Engineer: The target is a NucA/NucB deoxyribonuclease domain-containing protein from Pseudomonadota.

Target sequence: MSKAEDQAKARDEAGTDTCTTGNCPCHGVAVISKSRYPESAQHILDAQAAGQPSILTIDRPNAPLRRAAATGRFPREPGMQPDEYPPAMFLEGGAGASVRNITAGDNMGAGASMGNQLRKYRDGCKATIIVGP

Starting minibinder: VKLSPEEEREVVEAIDRARRSGSVTGKVLIALALYDFPSLREKYPPLFRELRRRFRTEEGKAEFLRIRPNEALYREVV

Analyst: All structures and binding outcomes here are computed, with no affinity measurements behind them.

Engineer: The first candidate combines p.Ala14Phe and p.Arg17Asn in the binder's first helix. How does it fare?

Analyst: Predicted binding is reduced. The pair adds an aromatic ring and removes a positive charge, but the binder has no reliable placement before or after, so contacts cannot explain the drop. The starting design remains the running best.

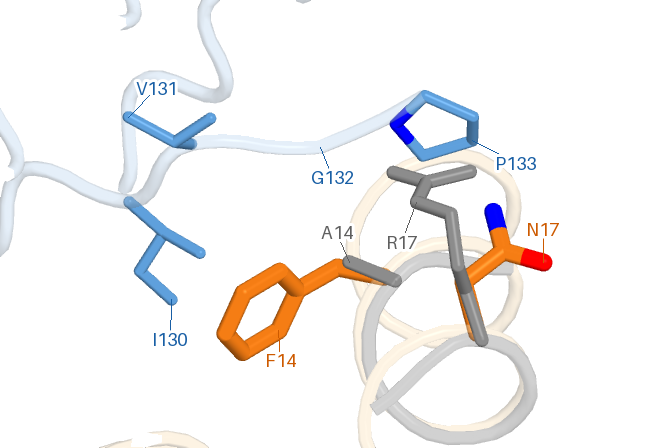
Swaps p.Ala14Phe and p.Arg17Asn near target Ile130, Val131, Gly132 and Pro133, with the old binder overlaid on the new pose, old side chains gray, new ones orange and target residues blue. Only one of the repeated predictions is pictured each time, with dashes for its possible hydrogen bonds; the text counts only contacts that most of the models share.

Engineer: What about p.Thr25Glu with p.Leu29Glu in the second helix?

Analyst: That candidate is expected to be a weaker binder, and is dropped. Putting acids in place of uncharged residues may cost hydrophobic surface, but the docking is still uncertain and neither swap can be singled out.

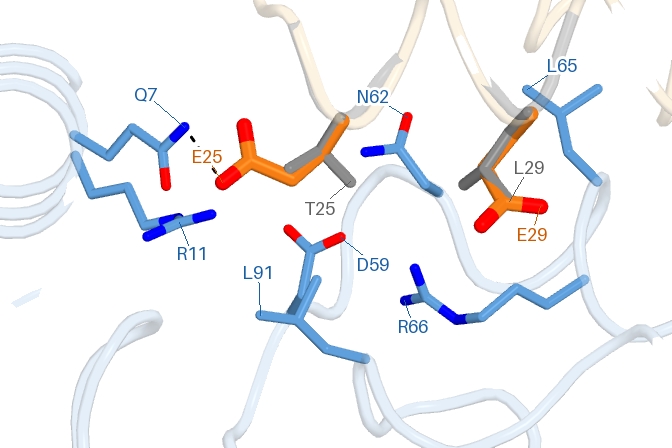
Swaps p.Thr25Glu and p.Leu29Glu, old binder overlaid on the new pose, with target Asp59, Asn62, Leu65, Arg66 and Leu91.

Engineer: And p.Ser4Thr, in the binder's opening loop?

Analyst: Predicted binding is essentially unchanged. Threonine keeps the hydroxyl and adds a methyl group, but finds no consistent partner on the target. Serine stays.

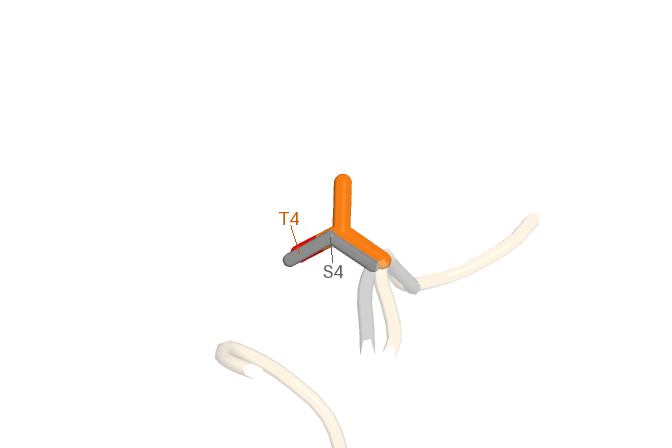
Swap p.Ser4Thr, old binder overlaid on the new pose, with no target residue close enough to draw.

Engineer: What does p.Ala33Leu do in the second helix?

Analyst: It is predicted to stabilize the complex greatly. With alanine the binder had no settled position, whereas Leu33 nestles against Leu65, Ala68 and Ala69 on a target helix. The longer, branched side chain probably reaches a hydrophobic patch that a methyl group cannot cover. This becomes the running best.

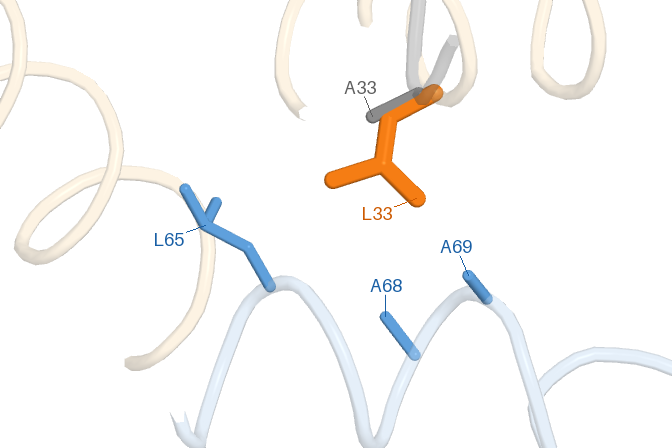
Swap p.Ala33Leu, old binder overlaid on the new pose, with target Leu65, Ala68 and Ala69.

Engineer: Building on that, how is p.Glu10Leu in the first helix?

Analyst: It is expected to reduce affinity sharply. Binder Glu10 rests against target Pro64 and forms a salt bridge with target Arg67. Leucine cannot pair with that charge, which may be why the binding arrangement becomes unreliable. Glutamate is kept.

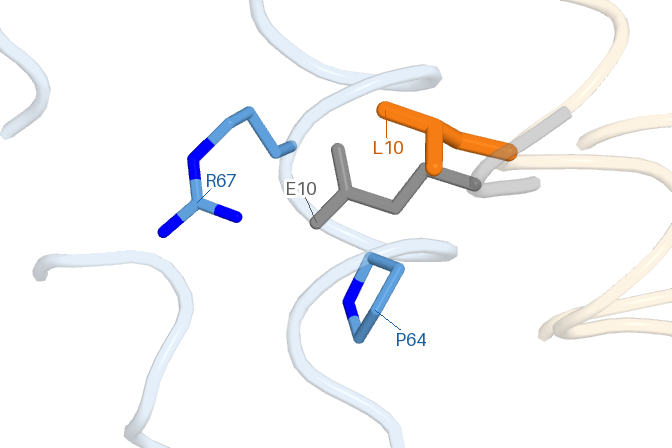
Swap p.Glu10Leu with target Pro64 and Arg67.

Engineer: Back in the opening loop, what comes of p.Leu3Trp?

Analyst: A much weaker binder is expected. Leu3 only grazes target Ala68 and Gly72, and with tryptophan no dependable docking emerges. The large, rigid ring may not fit at this edge, so leucine remains.

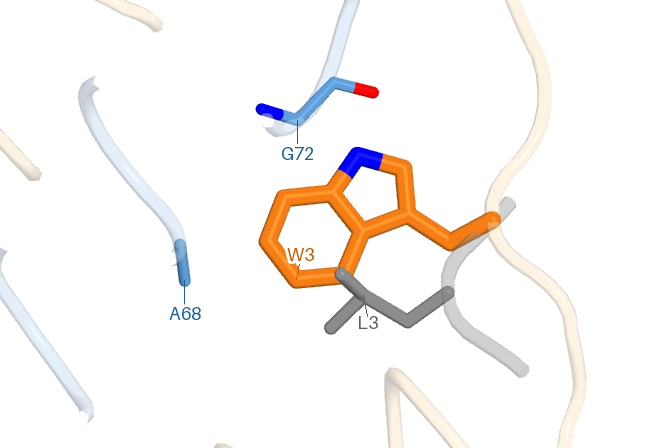
Swap p.Leu3Trp with target Ala68 and Gly72.

Engineer: How does p.Ser21Ile in the first helix compare?

Analyst: Predicted binding is greatly reduced, and the swap is discarded. Ser21 has no regular contact with the target, yet isoleucine leaves the binder's placement in doubt. The contacts offer no explanation.

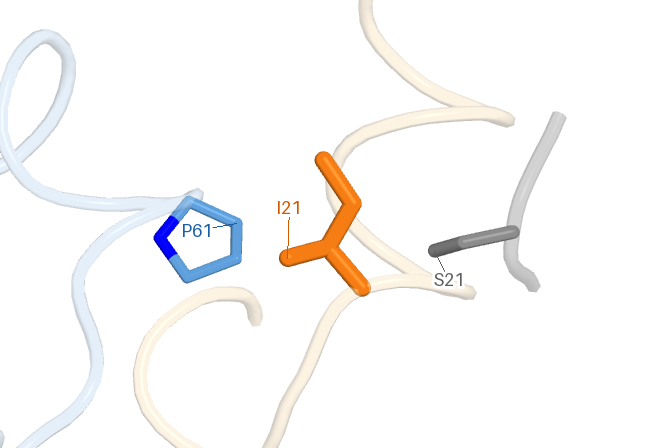
Swap p.Ser21Ile, overlaid on the earlier design's pose, with target Pro61.

Engineer: What happens with p.Gly26Ser in the second helix?

Analyst: It is predicted to destabilize the complex severely. Binder Gly26 skims target Asn62 and Leu65, and serine leaves no clear binding mode. The surfaces may approach too closely for even a small side chain. Glycine stays.

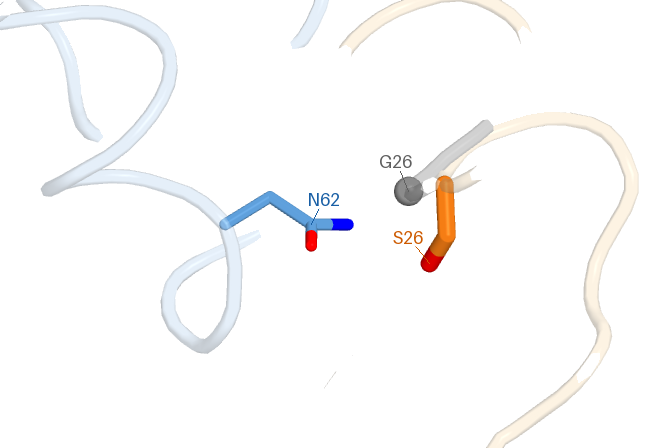
Swap p.Gly26Ser with target Asn62.

Engineer: Returning to binder position 33, what about p.Leu33Phe?

Analyst: Expected affinity falls steeply. Leucine's fit against target Leu65, Ala68 and Ala69 gives way to an uncertain placement. Shape seems to matter as well as hydrophobicity, with alanine too short and phenylalanine too broad or rigid. Leu33 is retained.

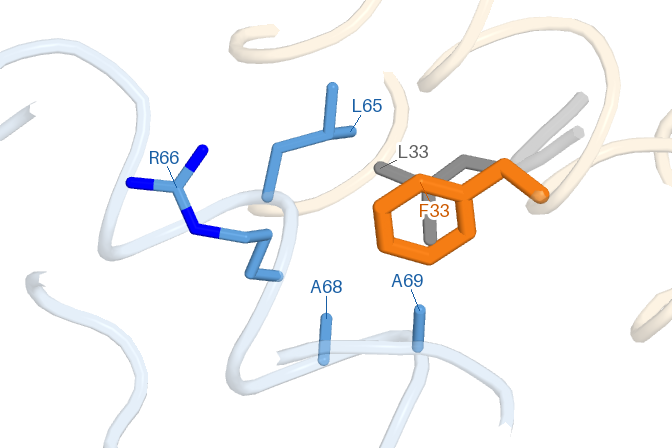
Swap p.Leu33Phe with target Leu65, Arg66, Ala68 and Ala69.

Engineer: And p.Phe37Leu, in the loop after the binder's second helix?

Analyst: This candidate is expected to be a far weaker binder and is set aside. Phe37 lies against Gly72 and Arg73 in a target loop, while the leucine version has no trustworthy docking. A flat ring plausibly suits the exposed glycine backbone and neighbouring arginine better than a branched chain does.

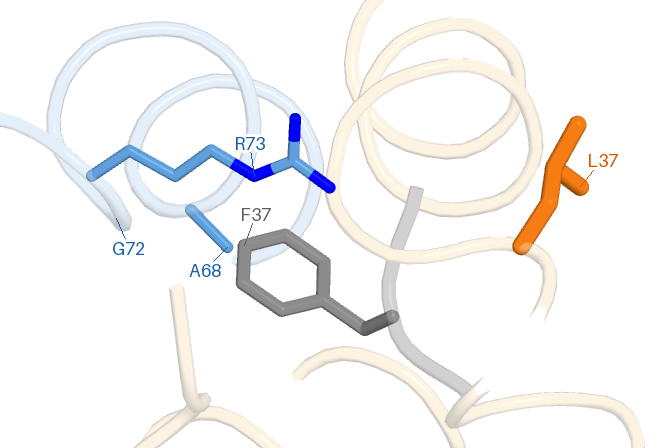
Swap p.Phe37Leu, overlaid on the earlier design's pose, with target Ala68, Gly72 and Arg73.

Engineer: Suppose p.Thr25Ile comes together with p.Leu33Ala?

Analyst: The pair is predicted to destabilize the complex heavily, so neither is kept. Binder Thr25 brushes target Asp59, Asn62 and Leu91, and Leu33 covers the hydrophobic patch; afterwards the placement is unresolved. Restoring the starting alanine could account for that, leaving isoleucine's own effect unknown.

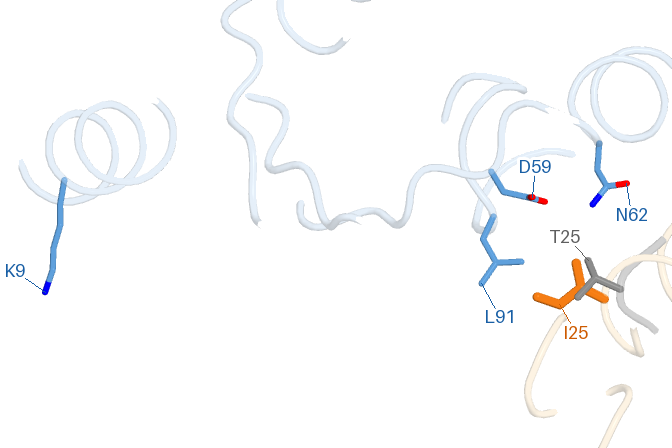
Swap p.Thr25Ile with target Lys9, Asp59, Asn62 and Leu91.

Engineer: What does p.Val24Asp do in the second helix?

Analyst: Predicted binding is reduced. Neither residue engages the target consistently, so the effect looks indirect. Binder Leu3 settles onto target Gly72 and binder Asp36 gains a salt bridge with target Arg73, but binder Glu10 leaves target Pro64. A new salt bridge evidently guarantees nothing, and valine stays.

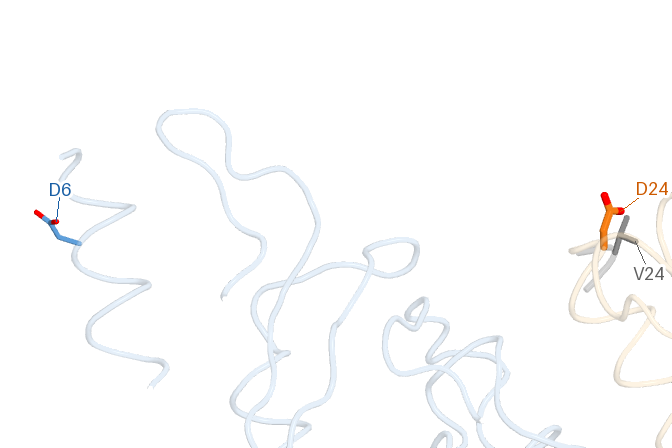
Swap p.Val24Asp with target Asp6.

Engineer: What is the effect of p.Ala18Leu in the first helix?

Analyst: It is expected to reduce affinity markedly. Binder Ala18 sits just within reach of target Asn62 and Leu65, and with leucine the binder no longer docks in a well-defined way. The gap may accommodate a methyl group but not a larger, branched chain. Alanine is kept.

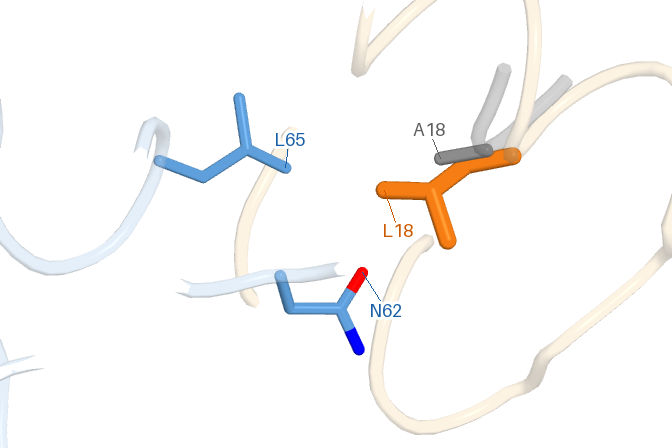
Swap p.Ala18Leu with target Asn62 and Leu65.

Engineer: At the binder's amino terminus, how is p.Val1Asn?

Analyst: Predicted binding is about the same. Asparagine leans on target Arg73 as valine does, suggesting this contact tolerates a polar residue. Binder Asp36 loses its backbone hydrogen bond to Arg73 without evident cost. The running best does not change.

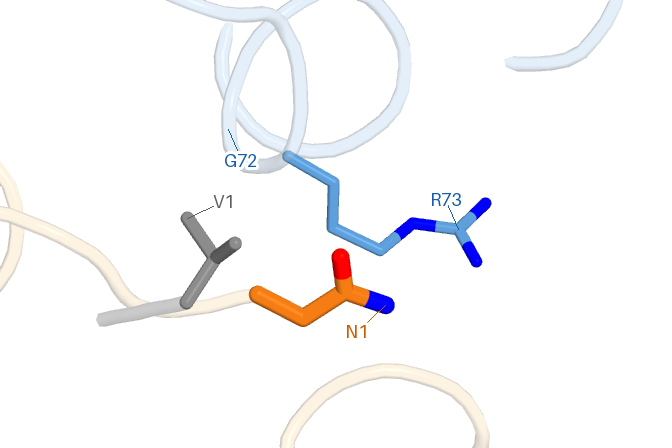
Swap p.Val1Asn with target Gly72 and Arg73.

Engineer: And p.Val1Gln together with p.Asp36Ala, the latter in the second helix?

Analyst: Together they are expected to enhance affinity, and both enter the running best. Binder Gln1 keeps valine's contact with target Arg73. Asp36 lay against that arginine and made a backbone hydrogen bond to it, whereas Ala36 hardly reaches it. Meanwhile, binder Leu3 closes onto target Gly72. That adjustment may help, but neither swap can be credited alone.

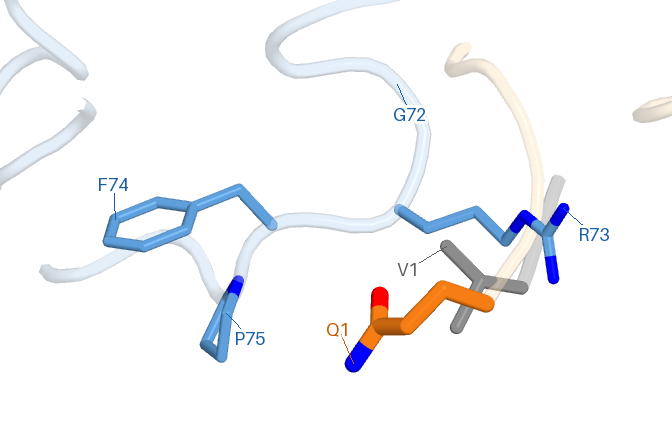
Swap p.Val1Gln with target Gly72, Arg73, Phe74 and Pro75.

Engineer: How does p.Gly26Tyr fare on that background?

Analyst: Predicted binding is drastically reduced. Glycine's light touch on target Asn62 and Leu65 is replaced by an undefined binding mode. As with serine, lack of room is the likely reason, and binder Gly26 stays.

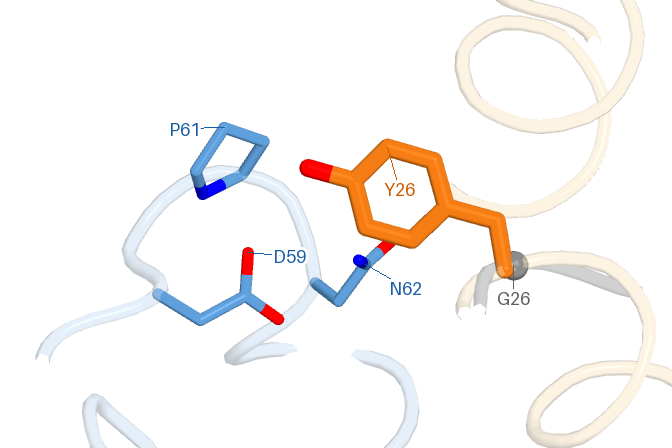
Swap p.Gly26Tyr, overlaid on the earlier design's pose, with target Asp59, Pro61 and Asn62.

Engineer: What about p.Leu3Asn with p.Phe37Trp?

Analyst: A weaker binder is expected, so both are dropped. Asn3 keeps leucine's contact with target Gly72 and adds hydrogen bonds to its backbone and to target Arg76. Trp37 meets target Ala68 and Gly72, giving up phenylalanine's contact with Arg73.

Elsewhere, binder Val11, Leu32 and Ala36 gain target Ala68, Ala95 and Ala69, respectively, while binder Gln1, Ala14 and Leu33 lose target Arg73, Pro64 and Leu65. This shift may cost more central packing than the hydrogen bonds repay, though the swaps cannot be separated.

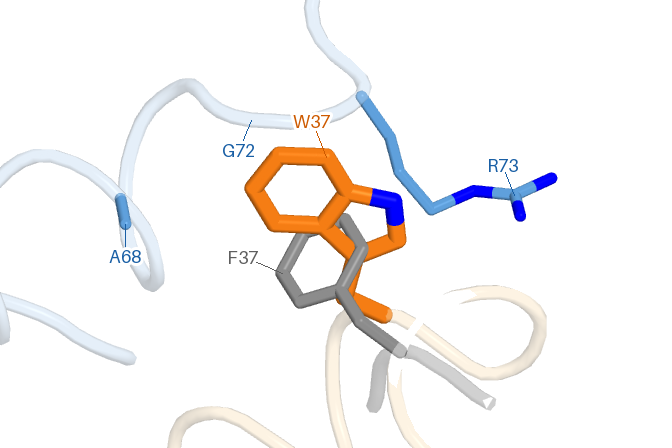
Swap p.Phe37Trp with target Ala68, Gly72 and Arg73.

Engineer: What comes of p.Ala36Met?

Analyst: It is predicted to stabilize the complex substantially. Where alanine only just reaches target Arg73, Met36 presses against both Ala69 and Arg73, and the backbone hydrogen bond to Arg73 returns. Longer and less polar than aspartate, methionine probably extends the hydrophobic surface beside binder Leu33 in a way neither earlier residue could. It joins the running best.

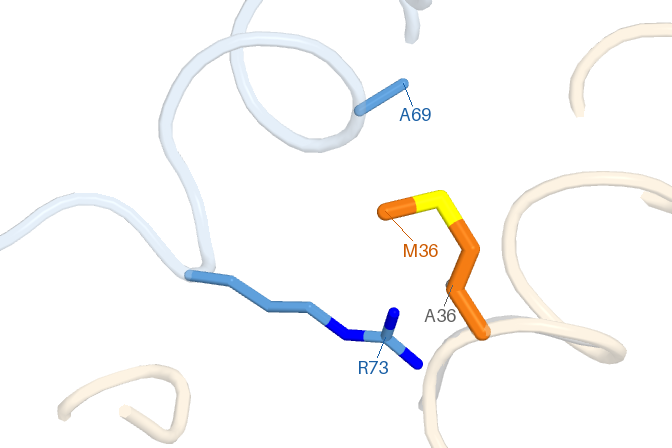
Swap p.Ala36Met with target Ala69 and Arg73.

Engineer: Which design is best overall?

Analyst: That one, carrying p.Val1Gln, p.Ala33Leu and p.Ala36Met. It is expected to be a far stronger binder than the start, and its interface is predicted with confidence.

Final sequence: QKLSPEEEREVVEAIDRARRSGSVTGKVLIALLLYMFPSLREKYPPLFRELRRRFRTEEGKAEFLRIRPNEALYREVV

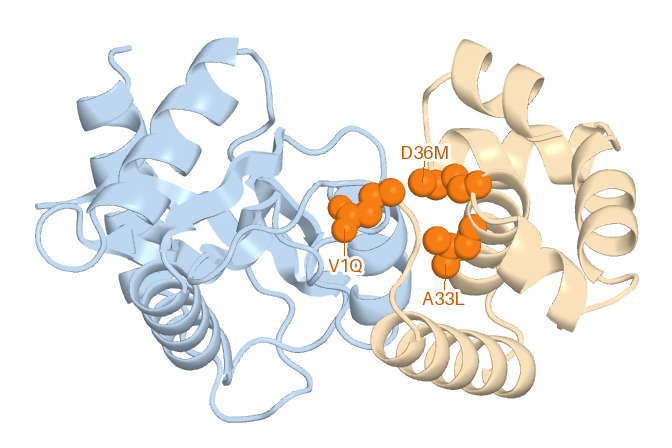
The whole final complex, with the target pale blue, the binder pale orange and side chains that differ from the start as orange spheres.

Engineer: So what does this target want from a binder?

Analyst: The predictions favor well-fitted hydrophobic side chains along the target helix around Leu65, Ala68 and Ala69, continuing onto the loop at Gly72 and Arg73. On the binder, that means leucine at 33, a long flexible methionine at 36 and a flat phenylalanine at 37. Binder Ala14 supports them against target Pro64 and Leu65, as does Leu29 against target Asn62, Leu65 and Arg66.

Polar contacts complete the modelled interface: binder Glu7 forms a salt bridge with target Arg76, and binder Arg68 hydrogen-bonds to the backbone of target Leu91 and Gly93. Binder Gln1 rests on target Arg73, though that position appears tolerant.

The predictions also favor keeping binder Glu10, along with the small Ala18 and Gly26 facing target Asn62 and Leu65. They argue against aromatic bulk at binder positions 3 and 33, isoleucine at 21, aspartate at 24, and trading central packing for extra polar contacts at the edge.